Target, the nucleoside triphosphatase YtkD from Bacillaceae: MKEFKDLNGYNVELSFSKGAFKEKAVHVLVICLYDGKWLLTRHKERGLEFPGGKVEQGETLEQAAAREVNEETGAVVQNLEWLAEYRVMVPEGPFVKAVFVADVKSMENQKTYYETEGPQIIEGSLETKRLGEAFSFIMKDDVVGECLKQIEEDKRI

Starting design, a 93-residue minibinder: MRASEIRNADDGRRFLKDYIRERGLDVTDEADREEVRRILREVLAAPGVSMPTVMEVLYNVFIAKGGRAEKMTSAELHAEMAKLRERVEEMLQ

This is the structural model for those sequences.
Amino acid sequence: MKEFKDLNGYNVELSFSKGAFKEKAVHVLVICLYDGKWLLTRHKERGLEFPGGKVEQGETLEQAAAREVNEETGAVVQNLEWLAEYRVMVPEGPFVKAVFVADVKSMENQKTYYETEGPQIIEGSLETKRLGEAFSFIMKDDVVGECLKQIEEDKRI
Amino acid sequence: MRASEIRNADDGRRFLKDYIRERGLDVTDEADREEVRRILREVLAAPGVSMPTVMEVLYNVFIAKGGRAEKMTSAELHAEMAKLRERVEEMLQ
């Protein structure tokens, strides 16, 4: 269990083991790799970020992860692996997000990418790049930083 | 876009970013204090906009600009965010 504050000063608990929190995960974040490179989406207002979103009624977390990747990038998930879950202690009540790692294939152009402007491939380390103004706020928090470190330690890339 | 037309967090992000950039406002400049206070109050009053929404925009406009944030440690970034938040909260009192 890793514990830290996000950039808004809220307490965050990050676990690389399932079942750490009593709250059910209601959102997914999908760290995507296309041909060994990071696959992000260009959110119209937030900036560059890994695909993700709310779990819909009747969906599993895995189904939500695959759906969000396809909607926001046009890519199809080939392999999907649960990496982590984290809980943020906000005034409205704590919430939990699940983090997946995905290997994806094929990025077909789509008529719409819903809330985004479509896929963006980024080669090389995101460690400092993700802090820049082009990236969405979620990319700047230590959750993503710790997840990227864990992926490298596990040699999943 | 007018502040009264903001309907959600994304509208708020776009409006605040554009407003600050178009007018060259600086949240730390005393000459801009009253205009910044006014626009922050208007944006925060809009549906779906919260302090985190506002702080995200201000981070990108003032802390992240010009590759500055990419040269900071996590501790330095948190300290800069805390300073910016204190400034904003003091301004809104």

The site has a charged loop carrying Glu45 and Arg46, a stretch from Thr128 to Asp142 that mixes charges with the hydrophobic Leu131 and Phe137, and an N-terminal segment from Lys5 to Tyr10. The binder's first helix faces Glu45 and Arg46 and reaches Glu133. Its third and fourth helices, with the loop joining them, cover the rest. All structures and effects described here are model predictions, untested by experiment. Mutations always name binder residues, and each round is compared with the current lead, initially the starting design.

Round 1 is Arg13Lys/Ala64Leu. Arg13, in the first helix, rests against target Arg46, and Ala64, in the third, against target Glu133. The pair is expected to weaken the complex greatly. Lys13 has no stable partner, Leu64 lies against target Phe137 and Lys140, and the binder shifts, losing the salt bridges from its Arg14 to target Glu45 and its Arg21 to target Glu133. Leucine may be too bulky for alanine's spot, though the lysine could also be responsible.

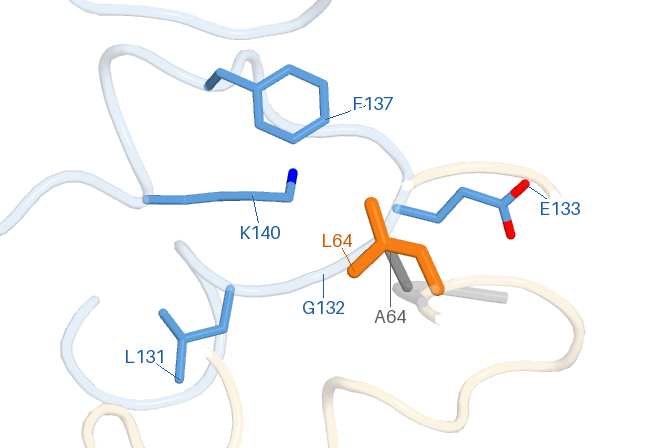
Ala64Leu near target Leu131, Glu133, Phe137 and Lys140, with the old side chain gray, the new one orange and target residues blue. Throughout, dashed lines are the polar contacts of just the one model drawn; some don't hold up in repeat predictions, and the text doesn't count them.

Round 2 tries Arg14His/Glu70Thr. Arg14 forms a salt bridge with target Glu45, while Glu70, in the connecting loop, lies across target Thr128, Leu131 and Gly132. This yields a binder predicted to grip the target far less firmly. Both new residues only graze their old partners. Histidine is shorter than arginine and mostly uncharged, and threonine is shorter than glutamate, so lost reach and charge plausibly matter at either position.

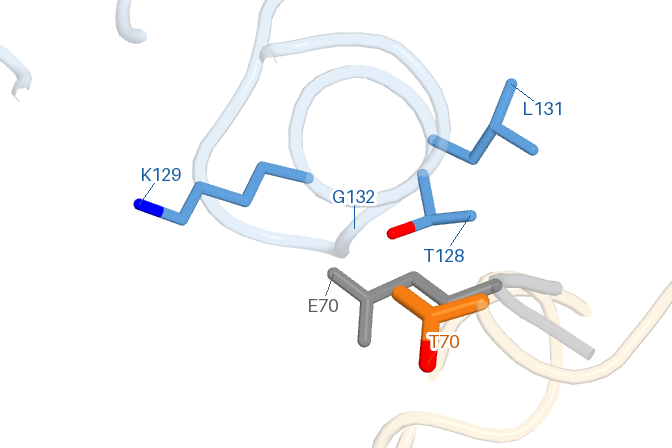
Glu70Thr beside target Thr128, Lys129, Leu131 and Gly132.

Round 3, Pro52Leu/Glu70Asp, replaces the third-helix proline that sits against target Asn8 and Tyr10, along with the same loop glutamate. In this variant, predicted recognition of the target is much poorer. The model cannot place the binder reliably, so there are no new contacts to read. Aspartate keeps the charge on a shorter arm, and leucine swaps a compact ring for a larger, flexible group; either could upset the fit.

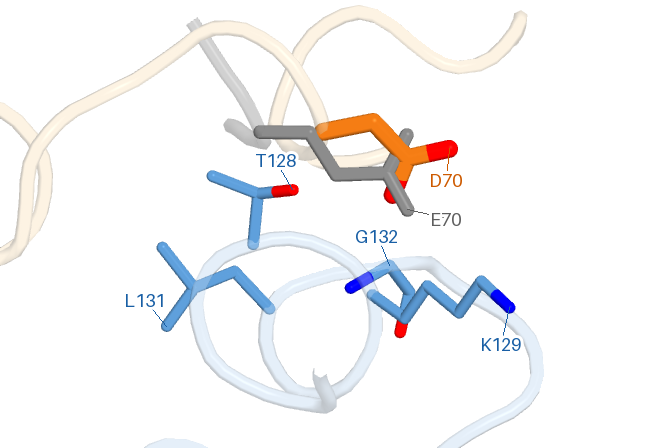
Glu70Asp with target Thr128, Lys129, Leu131 and Gly132.

Round 4 brings Arg21Pro/Ala69Gln. Arg21 pairs with target Glu133, and the loop residue Ala69 touches target Leu131. If the binder takes on both, its engagement will likely be severely impaired. Pro21 has no lasting contact, and Gln69 spreads onto target Gly132, which the binder's Glu70 lets go. Proline cannot form the salt bridge and lacks the backbone NH that a helix uses for hydrogen bonding, so it may cost both a contact and local structure.

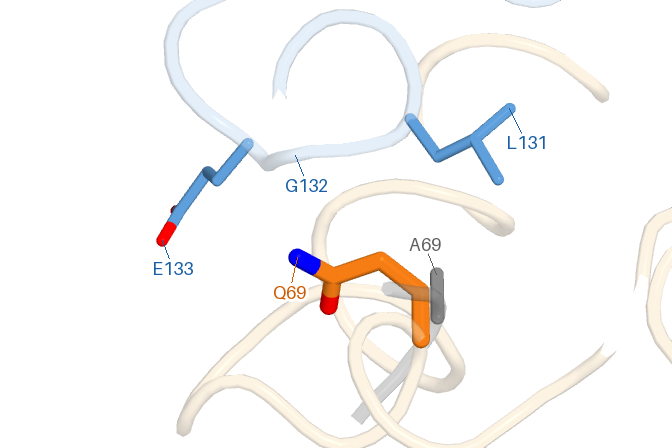
Ala69Gln next to target Leu131, Gly132 and Glu133.

Round 5 tests Arg14Tyr/Ala69Gly, changing the arginine paired with target Glu45 and the alanine on target Leu131. Given these mutations, the model expects diminished binding. Tyr14 still leans on Glu45 but has no charge to pair with it, and Gly69 only brushes target Leu131 and Gly132. The binder's Arg21 also loses its salt bridge, although its Leu77 gains target Leu7. As with histidine, contact alone seems a poor substitute for arginine's charge, and alanine's methyl group may be missed too.

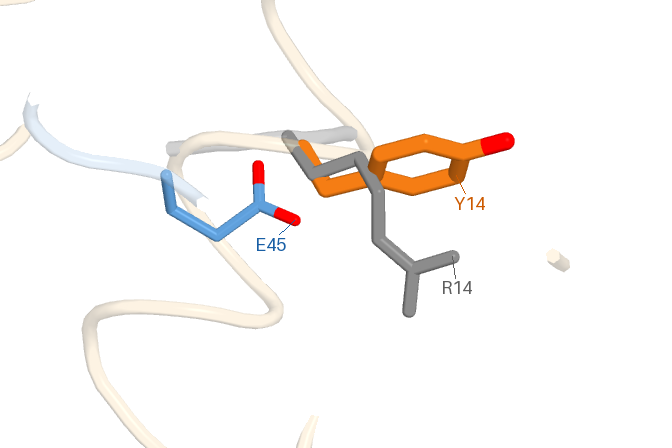
Arg14Tyr facing target Glu45.

Round 6 is Arg13Trp/Glu70Gln. Arg13 touches target Arg46, and Glu70 spans target Thr128, Leu131 and Gly132. With the pair in place, predicted binding falls sharply. Trp13 lies against target Glu45 instead, and the binder's Asp10 forms a salt bridge with Arg46. Gln70 keeps Leu131 and Gly132 but releases Thr128. Since glutamine is about as long as glutamate, charge may matter here as well as reach, but the bulky tryptophan prevents a clean conclusion.

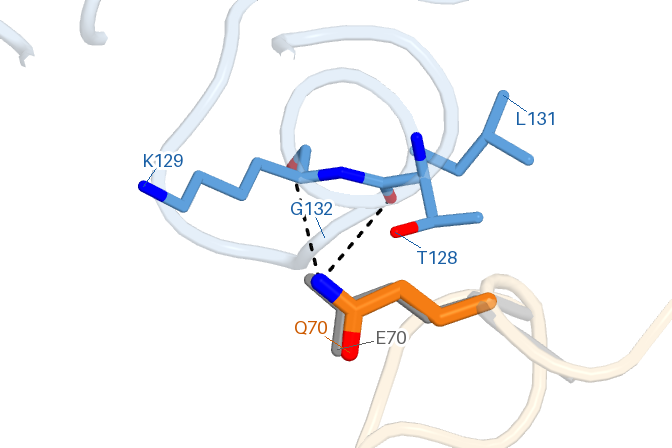
Glu70Gln alongside target Thr128, Lys129, Leu131 and Gly132.

Round 7 introduces Lys17Arg/Glu42Ala, in the first and second helices. Neither original residue has a steady contact with the target. These mutations are expected to strengthen the complex, and the variant becomes the current lead. Arg17 forms a salt bridge with target Glu45, while Ala42 stays out of the interface. Arginine's long side chain ends in a flat, charged group well suited to hydrogen bonding with a carboxylate. That is the likelier source of the gain, although neither mutation is tested alone.

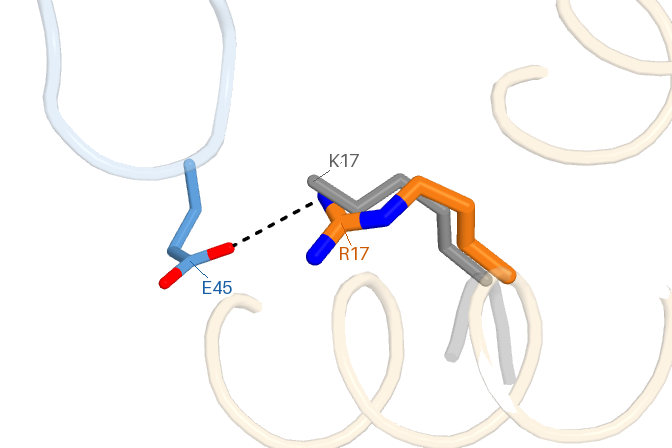
Lys17Arg and target Glu45.

Round 8, Arg2Lys/Ser50Thr, alters two loop residues that have no regular partner on the target. It yields a binder predicted to grip about as firmly as the current lead, which is kept. Neither replacement engages the target, and such conservative swaps outside the interface probably change little.

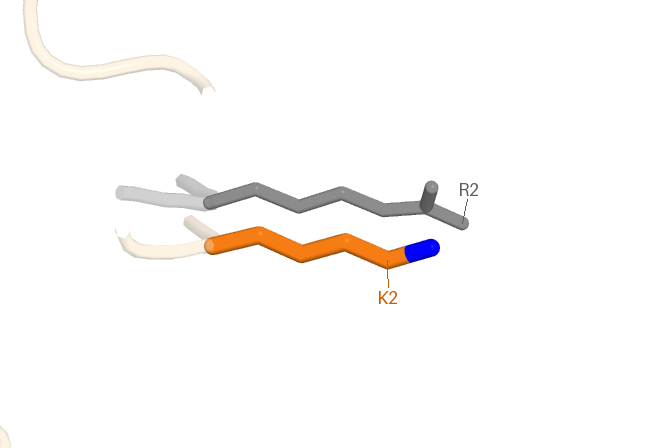
Arg2Lys, with no target residue close enough to draw.

Round 9 tries Arg13Ala/Leu77Val. In the current lead, Arg13 lies against target Arg46 despite their like charges, and Leu77, in the fourth helix, presses on target Leu131. In this variant, modelled recognition is poorer. Ala13 loses touch with the target, and Val77 hardly reaches target Leu7 or Leu131. The binder's Arg17 salt bridge and its Asn60 hydrogen bond to target Lys140 also disappear. Any relief from charge repulsion is apparently outweighed by shortening one or both side chains.

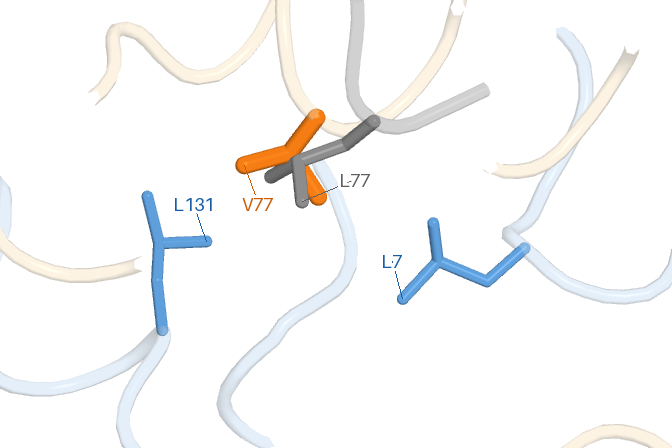
Leu77Val near target Leu7 and Leu131.

Round 10 is Glu70Arg/His78Asp. Glu70 now rests on target Thr128 and Gly132. His78, in the fourth helix, hydrogen-bonds to the backbone of target Lys5 and lies against target Leu7. If the binder takes on these mutations, its engagement will likely be badly impaired. No dependable binding arrangement emerges. Arginine would put a positive charge near target Lys129, and aspartate would be a poor neighbour for Leu7, but both explanations are conjecture.

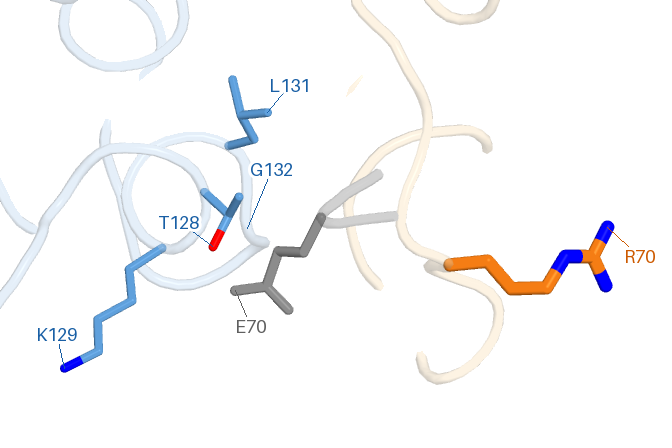
Glu70Arg, laid onto the earlier design's pose, with target Thr128, Lys129, Leu131 and Gly132.

Round 11 makes Thr28Ser/Thr53Ile, in a loop and the third helix respectively. Neither threonine has a persistent target contact. Given this pair, the model expects improved binding, and the variant takes over as the current lead. The new residues also stay clear of the target, though the binder's Arg13 now touches target Glu45 as well. The contacts do not really explain the gain; an effect on the binder's own packing is possible.

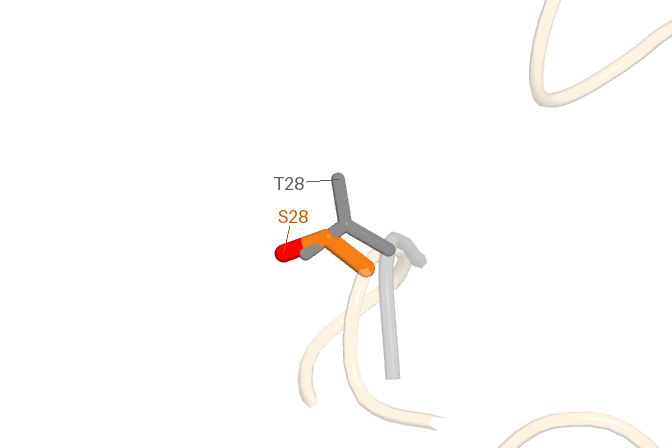
Thr28Ser, with no target residue near enough to show.

Round 12 tests Ser50Thr/Ala75Glu, a loop position and a fourth-helix position, both without steady target contact. With these in place, predicted binding stays roughly level, and the current lead is retained. Thr50 and Glu75 remain outside the interface, so even an added charge seems tolerated at position 75.

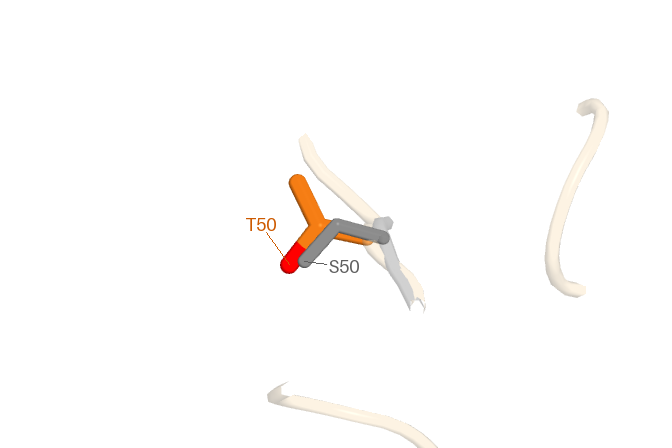
Ser50Thr, with no target residue within drawing range.

Round 13 is Arg13Lys/Glu56Phe. Arg13 touches target Glu45 and Arg46, and Glu56, in the third helix, lies against target Phe137. The pair is expected to weaken the complex substantially. Phe56 meets target Ser136 and Phe137, and Lys13 hydrogen-bonds to the backbone of Glu45, but the binder's Arg14 and Arg17 both lose their salt bridges to that glutamate. The Arg14 bridge also vanishes in round 1, suggesting that lysine at 13 unsettles this cluster, though it has a companion mutation each time.

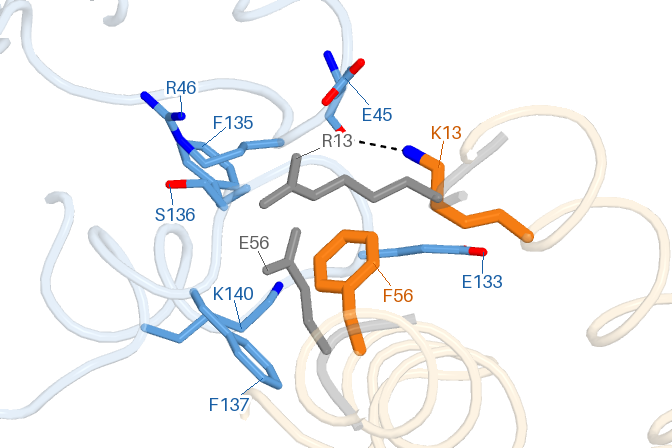
Glu56Phe and Arg13Lys, with target residues including Glu45, Arg46, Ser136 and Phe137.

Round 14 tries Glu56Met/Glu70Tyr. Glu56 touches target Phe137, and Glu70 now lies along target Thr128, Lys129 and Gly132. This yields a binder predicted to grip far less firmly, and its position on the target is uncertain. Both mutations remove negative charge near a stretch bearing target Lys129 and Lys140, which may cost more than added hydrophobic surface returns.

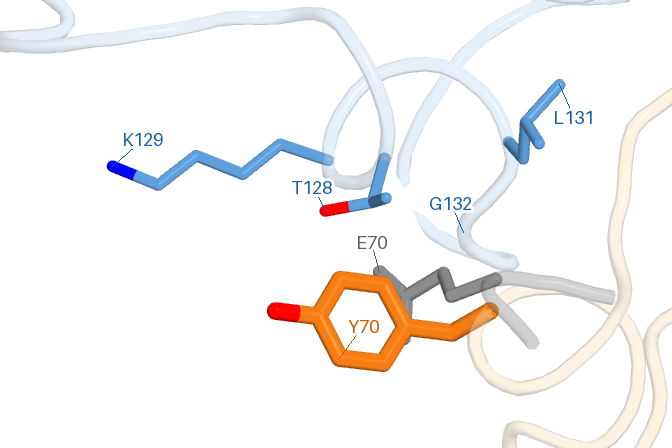
Glu70Tyr beside target Thr128, Lys129, Leu131 and Gly132.

Round 15, Pro52Ala/Ala69Arg, changes the proline against target Asn8 and the alanine against target Leu131. In this variant, computed recognition is much poorer, and the model settles on no trustworthy complex. A long, charged arginine may not fit beside Leu131. Proline's rigid ring could also matter, since both a larger and a smaller replacement have now accompanied the loss of a clear pose.

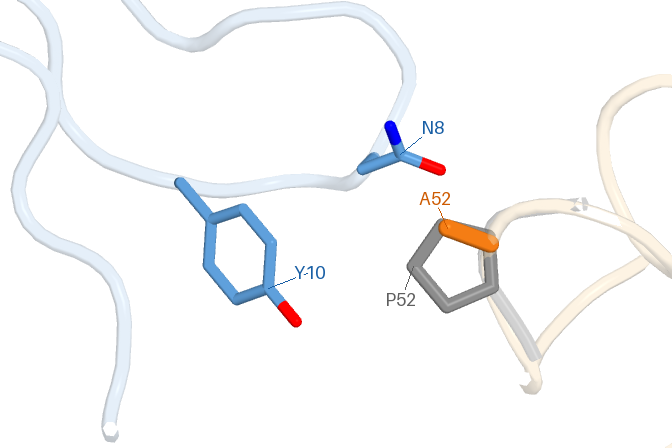
Pro52Ala near target Asn8 and Tyr10.

Round 16 makes Arg17Ala/Ala69Val. Arg17 pairs with target Glu45, and Ala69 touches target Leu131. If the binder takes on both, its engagement will likely be strongly impaired. Ala17 cannot keep the salt bridge. Val69 still meets Leu131, but the binder's Leu77 loses that residue, its Glu70 loses target Gly132, and its Asn60 loses the hydrogen bond to target Lys140. Valine's branch may crowd the loop, compounding the missing charge pair.

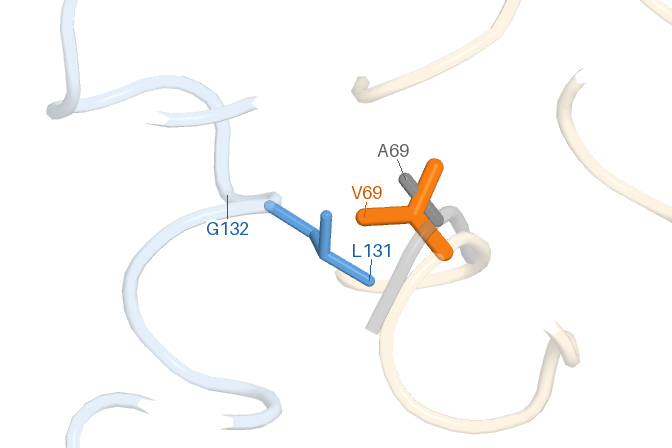
Ala69Val next to target Leu131 and Gly132.

The best design overall is the lead from round 11, carrying Lys17Arg/Thr28Ser/Glu42Ala/Thr53Ile. It is predicted to bind better than the starting design, with a confidently modelled interface.

Final design: MRASEIRNADDGRRFLRDYIRERGLDVSDEADREEVRRILRAVLAAPGVSMPIVMEVLYNVFIAKGGRAEKMTSAELHAEMAKLRERVEEMLQ

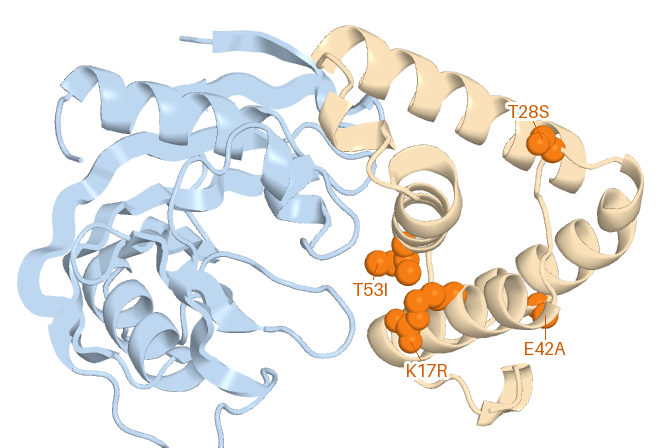
The whole final complex, with the target pale blue, the binder pale orange and side chains that differ from the start as orange spheres.

Because mutations come in pairs, preferences at single positions are inferences. The predictions favor arginines at binder positions 13, 14 and 17 around target Glu45, the latter two forming salt bridges, and another at 21 for target Glu133. Around target Leu131 they favor a close fit: alanine at 69, leucine at 77 and glutamate at 70, where every variant with a replacement fares far worse. They also favor keeping the binder's Pro52 against target Asn8, Glu56 against target Phe137 and a small Ala64 beside target Glu133.

The binder's Tyr59, Asn60, Ser74, His78 and Arg85 supply hydrogen bonds, and its Met81 lies against target Leu7 and Phe137, but of these only His78 is ever varied. The predictions argue against shortening or neutralizing the arginines, putting proline at 21, or adding bulk at 64 and 69. They leave the most freedom at positions without steady target contact, which is where both predicted gains begin.